The target was a DUF1398 domain-containing protein from Pseudomonadota.

Target sequence: MDYRRGETTYYFANGSSIRHVFETDEALIAADFDAKLIQEAILAAQSGQVMYPLFKALTFQAGCIGYHVWISGKNVQYFGRLGESHTEKFPV

Starting nanobody, numbered sequentially: QVQLQESGGGLVQAGGSLRLSCAASAASSNIIFMGWYRQAPGKERAAAAAATSGGLTAAADSVKGRFTISRDNAKNTVYLQMNSLKPEDTAVYYCAAAELNEGLSSYWGQGTQVTVSS

Structure prediction before any mutation:
Amino acid sequence: MDYRRGETTYYFANGSSIRHVFETDEALIAADFDAKLIQEAILAAQSGQVMYPLFKALTFQAGCIGYHVWISGKNVQYFGRLGESHTEKFPV
Amino acid sequence: QVQLQESGGGLVQAGGSLRLSCAASAASSNIIFMGWYRQAPGKERAAAAAATSGGLTAAADSVKGRFTISRDNAKNTVYLQMNSLKPEDTAVYYCAAAELNEGLSSYWGQGTQVTVSS
């Protein structure tokens, strides 16, 4: 299993989606998914102090292999390799 | 409410090392994030490295392998070990923090100058 690969998919109201696949050879994605650490990274990003490249790296260390962005549902689902998930609603 | 104090900047030759420190003077203990940003002359401020209270760390691609961030939660202090410094690392380095108390608040330090001579 290639722990260095991740993905992000955006789901739009019209049924379309955009999928991005990414790799990082220098920051292996942790084997264990930790939803508390994912939430911590999300809060750092919501504070405006963590921009996307660092946010992605932080989520890898928490075992996140990707996330789905549900535009109409106004939430993001973060997931791990064993089907673990953590859902965060968009900030209001 | 939270004040950030950077230290450890200065002048160093290329290939050298520096260690930056940033201490948060906060009544609150819930500082969920601390990190380092830098701003070179004529450039936008950019993230260099970040650490969360739960132990996650990351560094920007431009400094990976050379800069290492660490955090002492008991002291609310973050450190940036900067090795193999290059002239392009010359910048003002700013400490940043996020606090979670009923709401989310962010703070910036005053900055410390790092100058790398060739």

Every structure and binding effect here was computed, and none was measured.

## Candidate 1: Thr52Leu

We begin in the binder's CDR2, where Thr52 lay against the target's Glu40 and hydrogen-bonded to it. The prediction for Thr52Leu: favorable. Leucine gave up the hydrogen bond but reached target Ala41 and Leu58 as well as Glu40, so the added nonpolar packing probably outweighed the loss. This became the baseline.

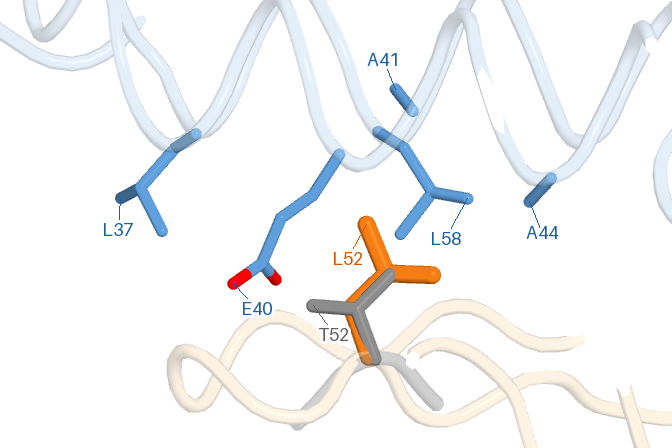
Thr52Leu near target Glu40, Ala41 and Leu58, with the old side chain gray, the new one orange and target residues blue. In every panel, a dashed line is a polar contact in that particular model; some don't hold up in repeat predictions, and the text doesn't count them.

## Candidate 2: Ala59Ser

Further along CDR2, Ala59 only grazed target Leu54. On this prediction, Ala59Ser would make binding much the same. Serine stayed just as peripheral, apparently with no use for its hydroxyl, and the baseline stood.

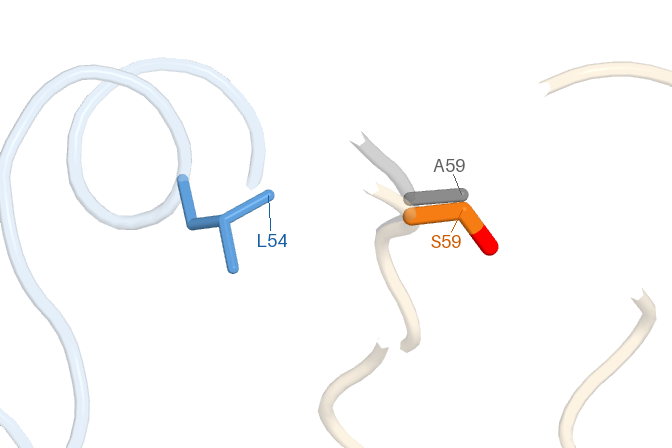
Ala59Ser beside target Leu54.

## Candidate 3: Ser53Val, Leu56Phe, Leu104Tyr and Tyr107Trp

In CDR2, Ser53 hydrogen-bonded to target Glu40, and Leu56 rested on target Leu37, Leu58 and Gln61. In CDR3, Leu104 covered target Leu43, Gln46 and Ser47, while Tyr107 skimmed Gln49. The variant with Ser53Val, Leu56Phe, Leu104Tyr and Tyr107Trp was predicted to bind far less tightly than the baseline and was dropped. It could not be placed reliably on the target. A lost hydroxyl or added bulk might have been responsible, but no single substitution could be blamed.

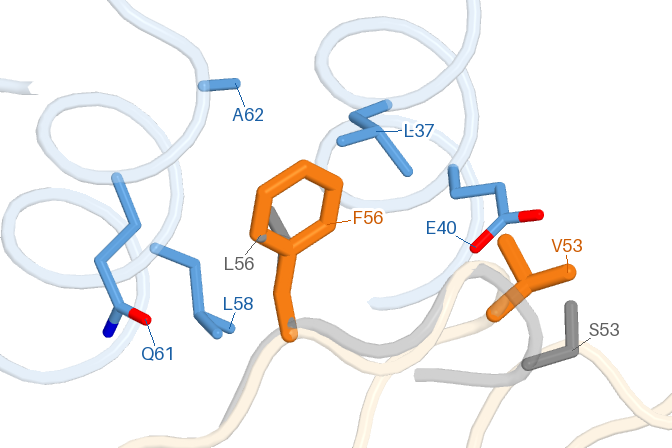
Leu56Phe and Ser53Val laid onto the baseline pose, near target Leu37, Glu40, Leu58 and Gln61.

## Candidate 4: Ile32Thr, Ala59Gly, Leu100Ser and Tyr107Val

Ile32 in CDR1 packed against target Leu43, while binder Ala59, Leu100 and Tyr107 brushed target Leu54, Leu43 and Gln49, respectively. The computed verdict on Ile32Thr, Ala59Gly, Leu100Ser and Tyr107Val together: unfavorable.

Thr32 no longer rested on Leu43, and Ser100 and Val107 made no lasting contact. Binder Leu52 gained target Ala44 but lost Leu58, and binder Phe33 and Tyr37 lost packing against target Ala44 and Gln49, respectively. Thinner nonpolar cover around Leu43 may have contributed. None of these substitutions was kept.

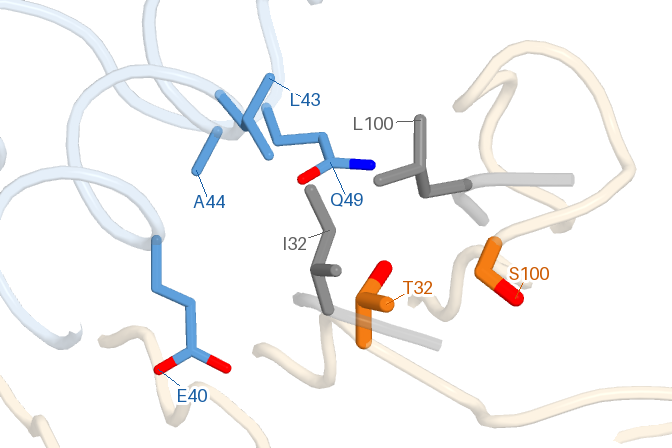
Ile32Thr and Leu100Ser with target Glu40, Leu43, Ala44 and Gln49.

## Candidate 5: Ala50Leu

Ala50 in CDR2 only just reached the target's Val50, Leu54 and Leu58. The Ala50Leu variant was expected to bind about as tightly as the baseline. Leucine packed against that patch, and the backbones of binder Ala97 and Tyr107 gained hydrogen bonds to target Gln49. These contacts did not explain the lack of benefit, and alanine stayed.

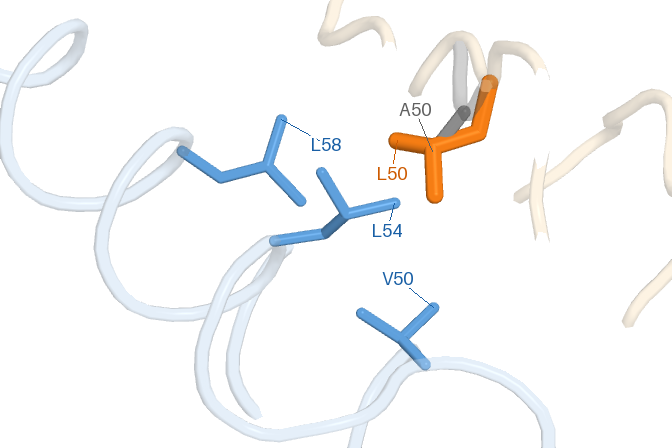
Ala50Leu facing target Val50, Leu54 and Leu58.

## Candidate 6: Phe33Asn

Over in CDR1, the ring of Phe33 lay across target Ala44, Gln49 and Val50. On this prediction, Phe33Asn would make binding stronger.

Asparagine kept the Ala44 contact and hydrogen-bonded to Gln49. Notice what happened in CDR3: the backbones of Ala97 and Ala98 also bonded to Gln49, and Ala96 packed against it, although Ser106 lost its packing there. A compact amide, able to donate and accept hydrogen bonds, probably suited the glutamine and let the loop settle around it. Asn33 joined Leu52 in the baseline.

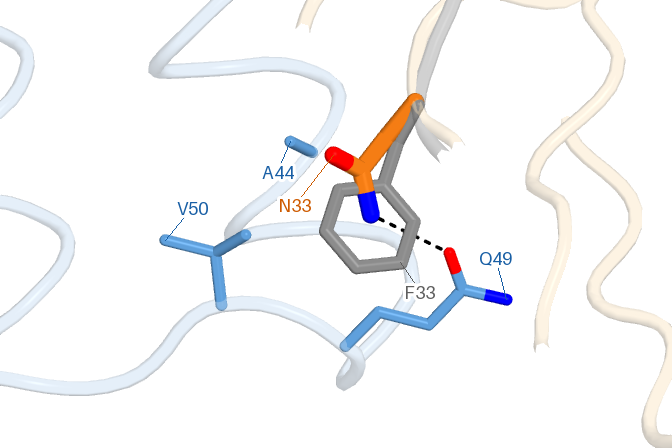
Phe33Asn with target Ala44, Gln49 and Val50.

## Candidate 7: Ala96Gly

Ala96 in CDR3 now leaned on target Gln49. The modelled effect of Ala96Gly: essentially none. Glycine hardly reached Gln49, but binder Trp108 packed there, the Tyr107 backbone bonded to it, and Ser106 bonded to the backbone of target Ser47. Gains and losses may have cancelled, and the baseline was unchanged.

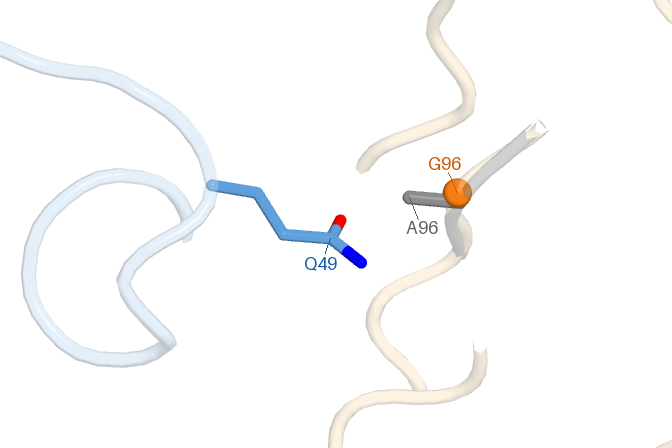
Ala96Gly beside target Gln49.

## Candidate 8: Ile32Val

The binder's Ile32 sat against target Glu40 and Leu43. By this calculation, Ile32Val would leave binding about the same. Valine, one carbon shorter, kept only Leu43, suggesting that the Glu40 contact mattered little here. Isoleucine remained in the baseline.

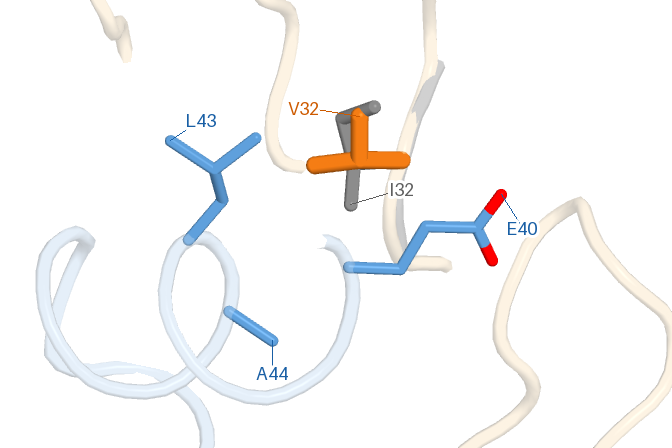
Ile32Val near target Glu40, Leu43 and Ala44.

## Candidate 9: Asn33Ser

Binder Asn33 touched target Ala44 and hydrogen-bonded to Gln49. The Asn33Ser variant was predicted to bind less tightly than the baseline. Serine made only glancing contact with target Ala44, Gln49 and Val50, and binder Ser106 lost a hydrogen bond to Gln49. Though polar, serine was probably too short, so asparagine stayed.

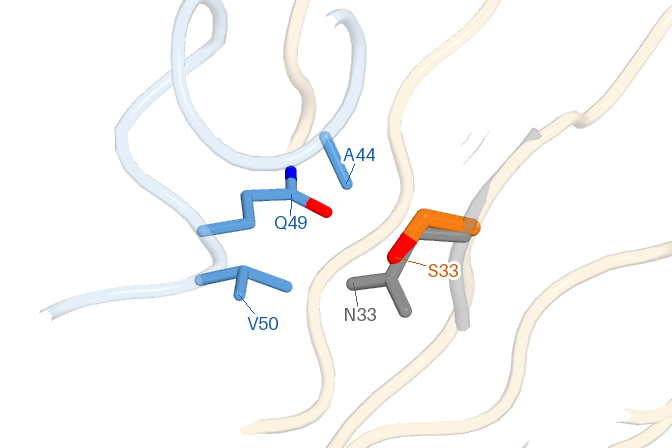
Asn33Ser with target Ala44, Gln49 and Val50.

## Candidate 10: Asn33Tyr

What about Asn33Tyr, which replaced that same partner of target Ala44 and Gln49 with a hydroxyl-bearing ring? The prediction: strongly unfavorable. Tyrosine covered target Ala44, Gln49 and Val50 and bonded to the Gln49 backbone, while binder Ser106 and Trp108 gained packing on Gln49. Yet binder Ala98 and Ser106 lost their hydrogen bonds to it, and Ala96 its packing. The ring seemed to disrupt the polar network, and it was rejected.

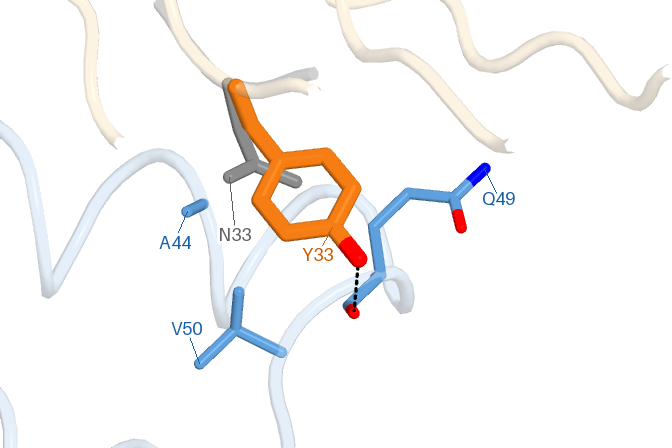
Asn33Tyr with target Ala44, Gln49 and Val50.

## Candidate 11: Leu52Phe

Back in CDR2, Leu52 nestled among target Glu40, Ala41 and Leu58. On this prediction, Leu52Phe would make binding far weaker. The nanobody adopted a different pose, with Phe52 against target Gln61. The rigid ring presumably did not fit the original space, and leucine was retained.

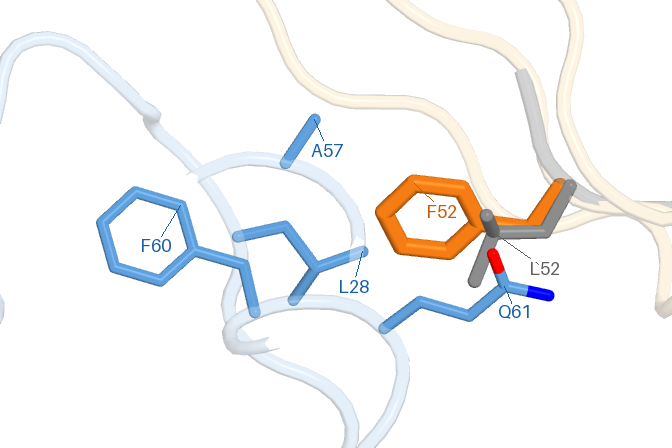
Leu52Phe, with the old binder laid onto the new pose, near target Leu28, Ala57, Phe60 and Gln61.

## Candidate 12: Tyr107Ser

Tyr107 in CDR3 had only marginal contact with target Gln49. The Tyr107Ser variant was computed to bind about as tightly as the baseline, which stayed in place. Serine's contact was equally faint, so the ring probably contributed little.

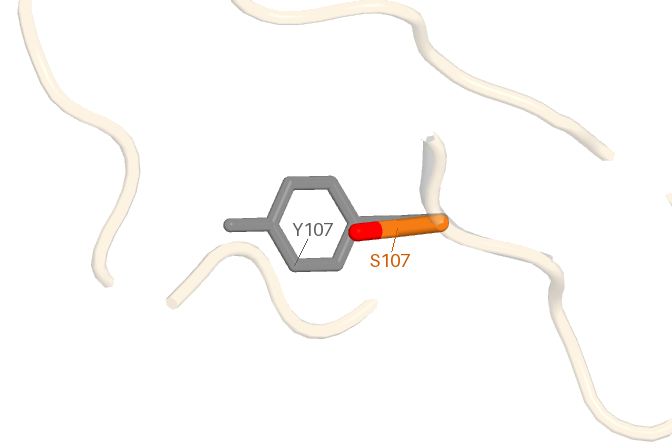
Tyr107Ser, with no target residue close enough to be drawn.

## Candidate 13: Leu52Thr

Leu52Thr restored the starting residue where leucine touched target Glu40, Ala41 and Leu58. Its predicted effect: unfavorable. Threonine regained the Glu40 hydrogen bond, and binder Ile32 picked up target Ala44, but position 52 lost Ala41 and Leu58. Again, nonpolar packing appeared more valuable than that bond, and leucine stayed.

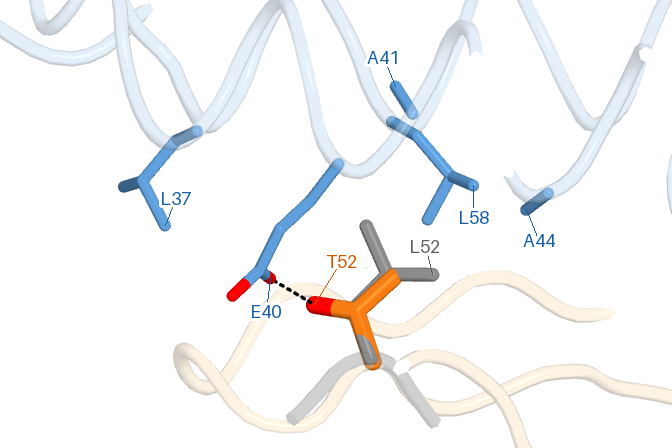
Leu52Thr near target Glu40, Ala41 and Leu58.

## Candidate 14: Ala58Val

The binder's Ala58, in CDR2, rested on the target's Leu58. According to the model, Ala58Val would make little difference to binding. Valine added target Leu54 and Ala57, while binder Leu56 lost target Ala62. That may have been an even trade, and it was not carried forward.

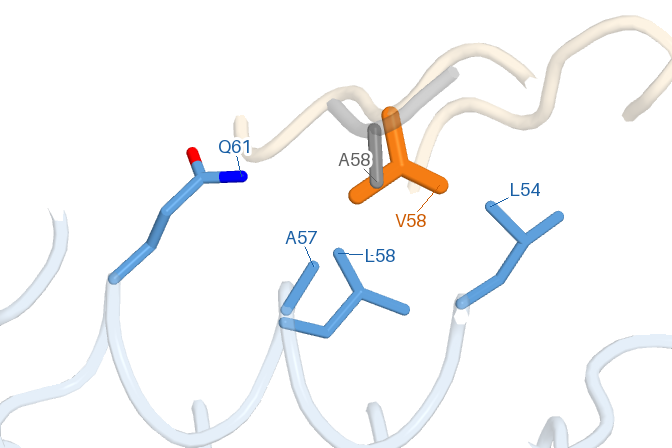
Ala58Val with target Leu54, Ala57, Leu58 and Gln61.

## Candidate 15: Asn33Leu

Asn33Leu exchanged the amide that met target Ala44 and Gln49 for a hydrocarbon of similar shape. This variant was predicted to bind far less tightly than the baseline and was discarded. Leucine packed against target Ala44, Gln49 and Val50, but binder positions 33 and 106 lost their hydrogen bonds to Gln49. New bonds from binder Tyr37 to the target's Val50 backbone, and from the Tyr107 backbone to Gln49, did not compensate. Asparagine's polarity thus seemed to matter along with its size.

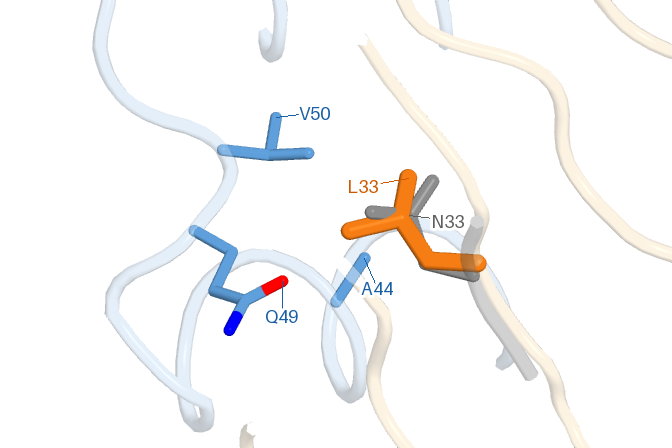
Asn33Leu with target Ala44, Gln49 and Val50.

## Candidate 16: Leu52Gly

Leu52Gly removed the side chain spanning target Glu40, Ala41 and Leu58. On this prediction, it would make binding much weaker. No dependable pose emerged, perhaps because glycine left a gap and loosened CDR2. The baseline held.

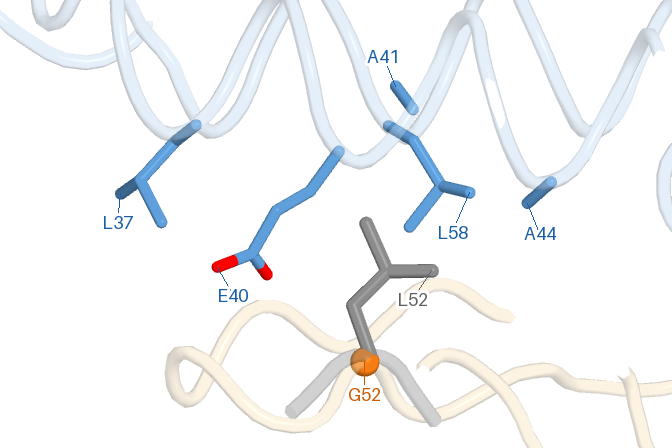
Leu52Gly near target Glu40, Ala41 and Leu58.

## Candidate 17: Ala98Tyr

Ala98 in CDR3 hydrogen-bonded to target Gln49 through its backbone. The computed verdict on Ala98Tyr: strongly unfavorable. The complex could not be modelled with confidence, so crowding around Gln49 was only a plausible explanation. Alanine was kept.

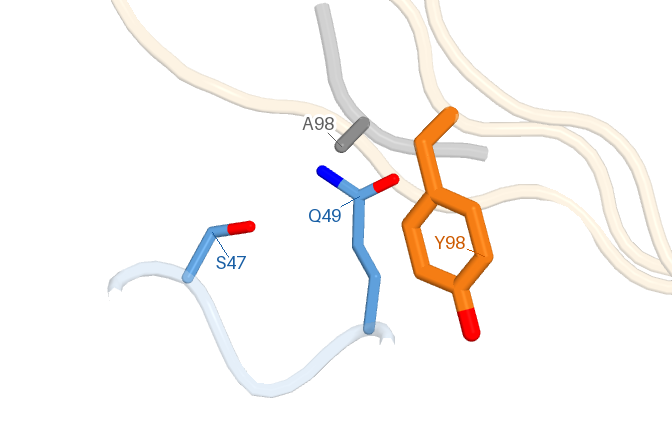
Ala98Tyr near target Ser47 and Gln49.

## Candidate 18: Ile32Val, Ala50Val, Ala96Gly and Leu100Val

Binder Ile32 met target Glu40 and Leu43, and Ala96 met target Gln49. Binder Ala50 grazed target Val50 and Leu54, as Leu100 did target Leu43. The variant combining Ile32Val, Ala50Val, Ala96Gly and Leu100Val was predicted to bind more tightly than the baseline, and replaced it.

Val32 kept isoleucine's contacts, the binder's new Val50 packed against target Val50 and Leu54, and Gly96 and Val100 touched the target only lightly. Binder Ser106 moved its hydrogen bond from target Gln49 to the Ser47 backbone, while the Tyr107 backbone bonded to Gln49 and Trp108 packed against it. Fuller packing and a resettled CDR3 may have cooperated. Ile32Val and Ala96Gly had each been neutral alone, however, and the other two were never isolated, so none could take the credit.

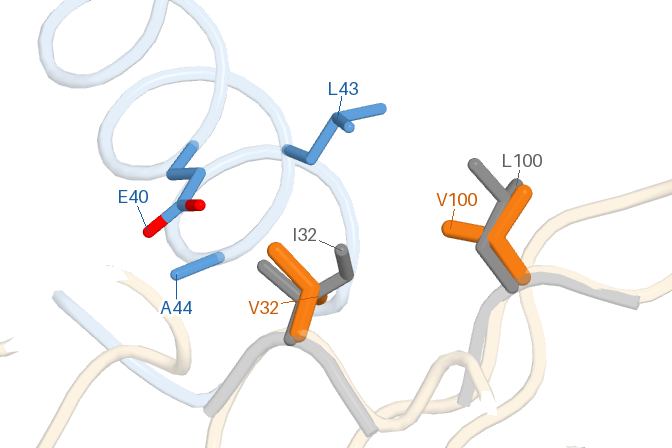
Ile32Val and Leu100Val with target Glu40, Leu43 and Ala44.

## What the predictions favored

That candidate was the best overall, with a confidently modelled interface and far better predicted binding than the start. It carried Ile32Val, Phe33Asn, Ala50Val, Thr52Leu, Ala96Gly and Leu100Val.

Final sequence: QVQLQESGGGLVQAGGSLRLSCAASAASSNIVNMGWYRQAPGKERAAAAVALSGGLTAAADSVKGRFTISRDNAKNTVYLQMNSLKPEDTAVYYCGAAEVNEGLSSYWGQGTQVTVSS

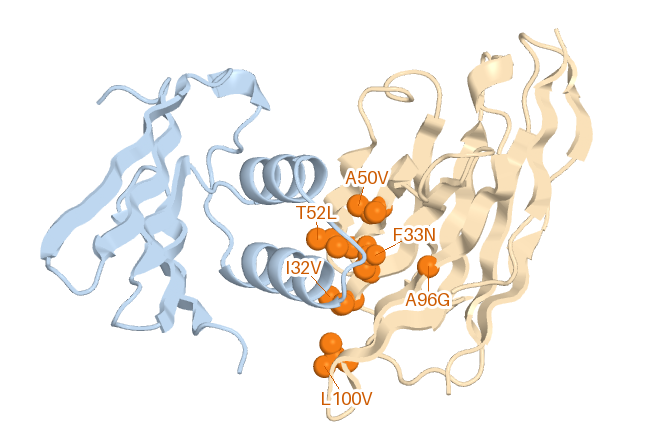
The final complex, with the target pale blue, the binder pale orange and side chains that differ from the start as orange spheres.

So what did this target want? The predictions favored a medium-sized aliphatic residue, leucine, at binder position 52, against target Glu40, Ala41 and Leu58. At position 33 they favored a compact amide, asparagine, which joined binder Tyr37, Trp108 and the CDR3 backbone around target Gln49.

Around these, the favored design had aliphatic side chains at binder positions 32 and 104 against target Leu43, and at 50, 56 and 58 over the patch containing target Leu54 and Leu58. It also kept CDR2 hydrogen bonds to target Glu40 and Gln61, though their value was not tested separately. Binder positions 59 and 107 tolerated serine.

The predictions argued against glycine, threonine or phenylalanine at 52, against serine, leucine or aromatic rings at 33, and against tyrosine at 98. Extra contact alone did not reliably help: each side chain apparently had to match both the space and the polarity of the surface it faced.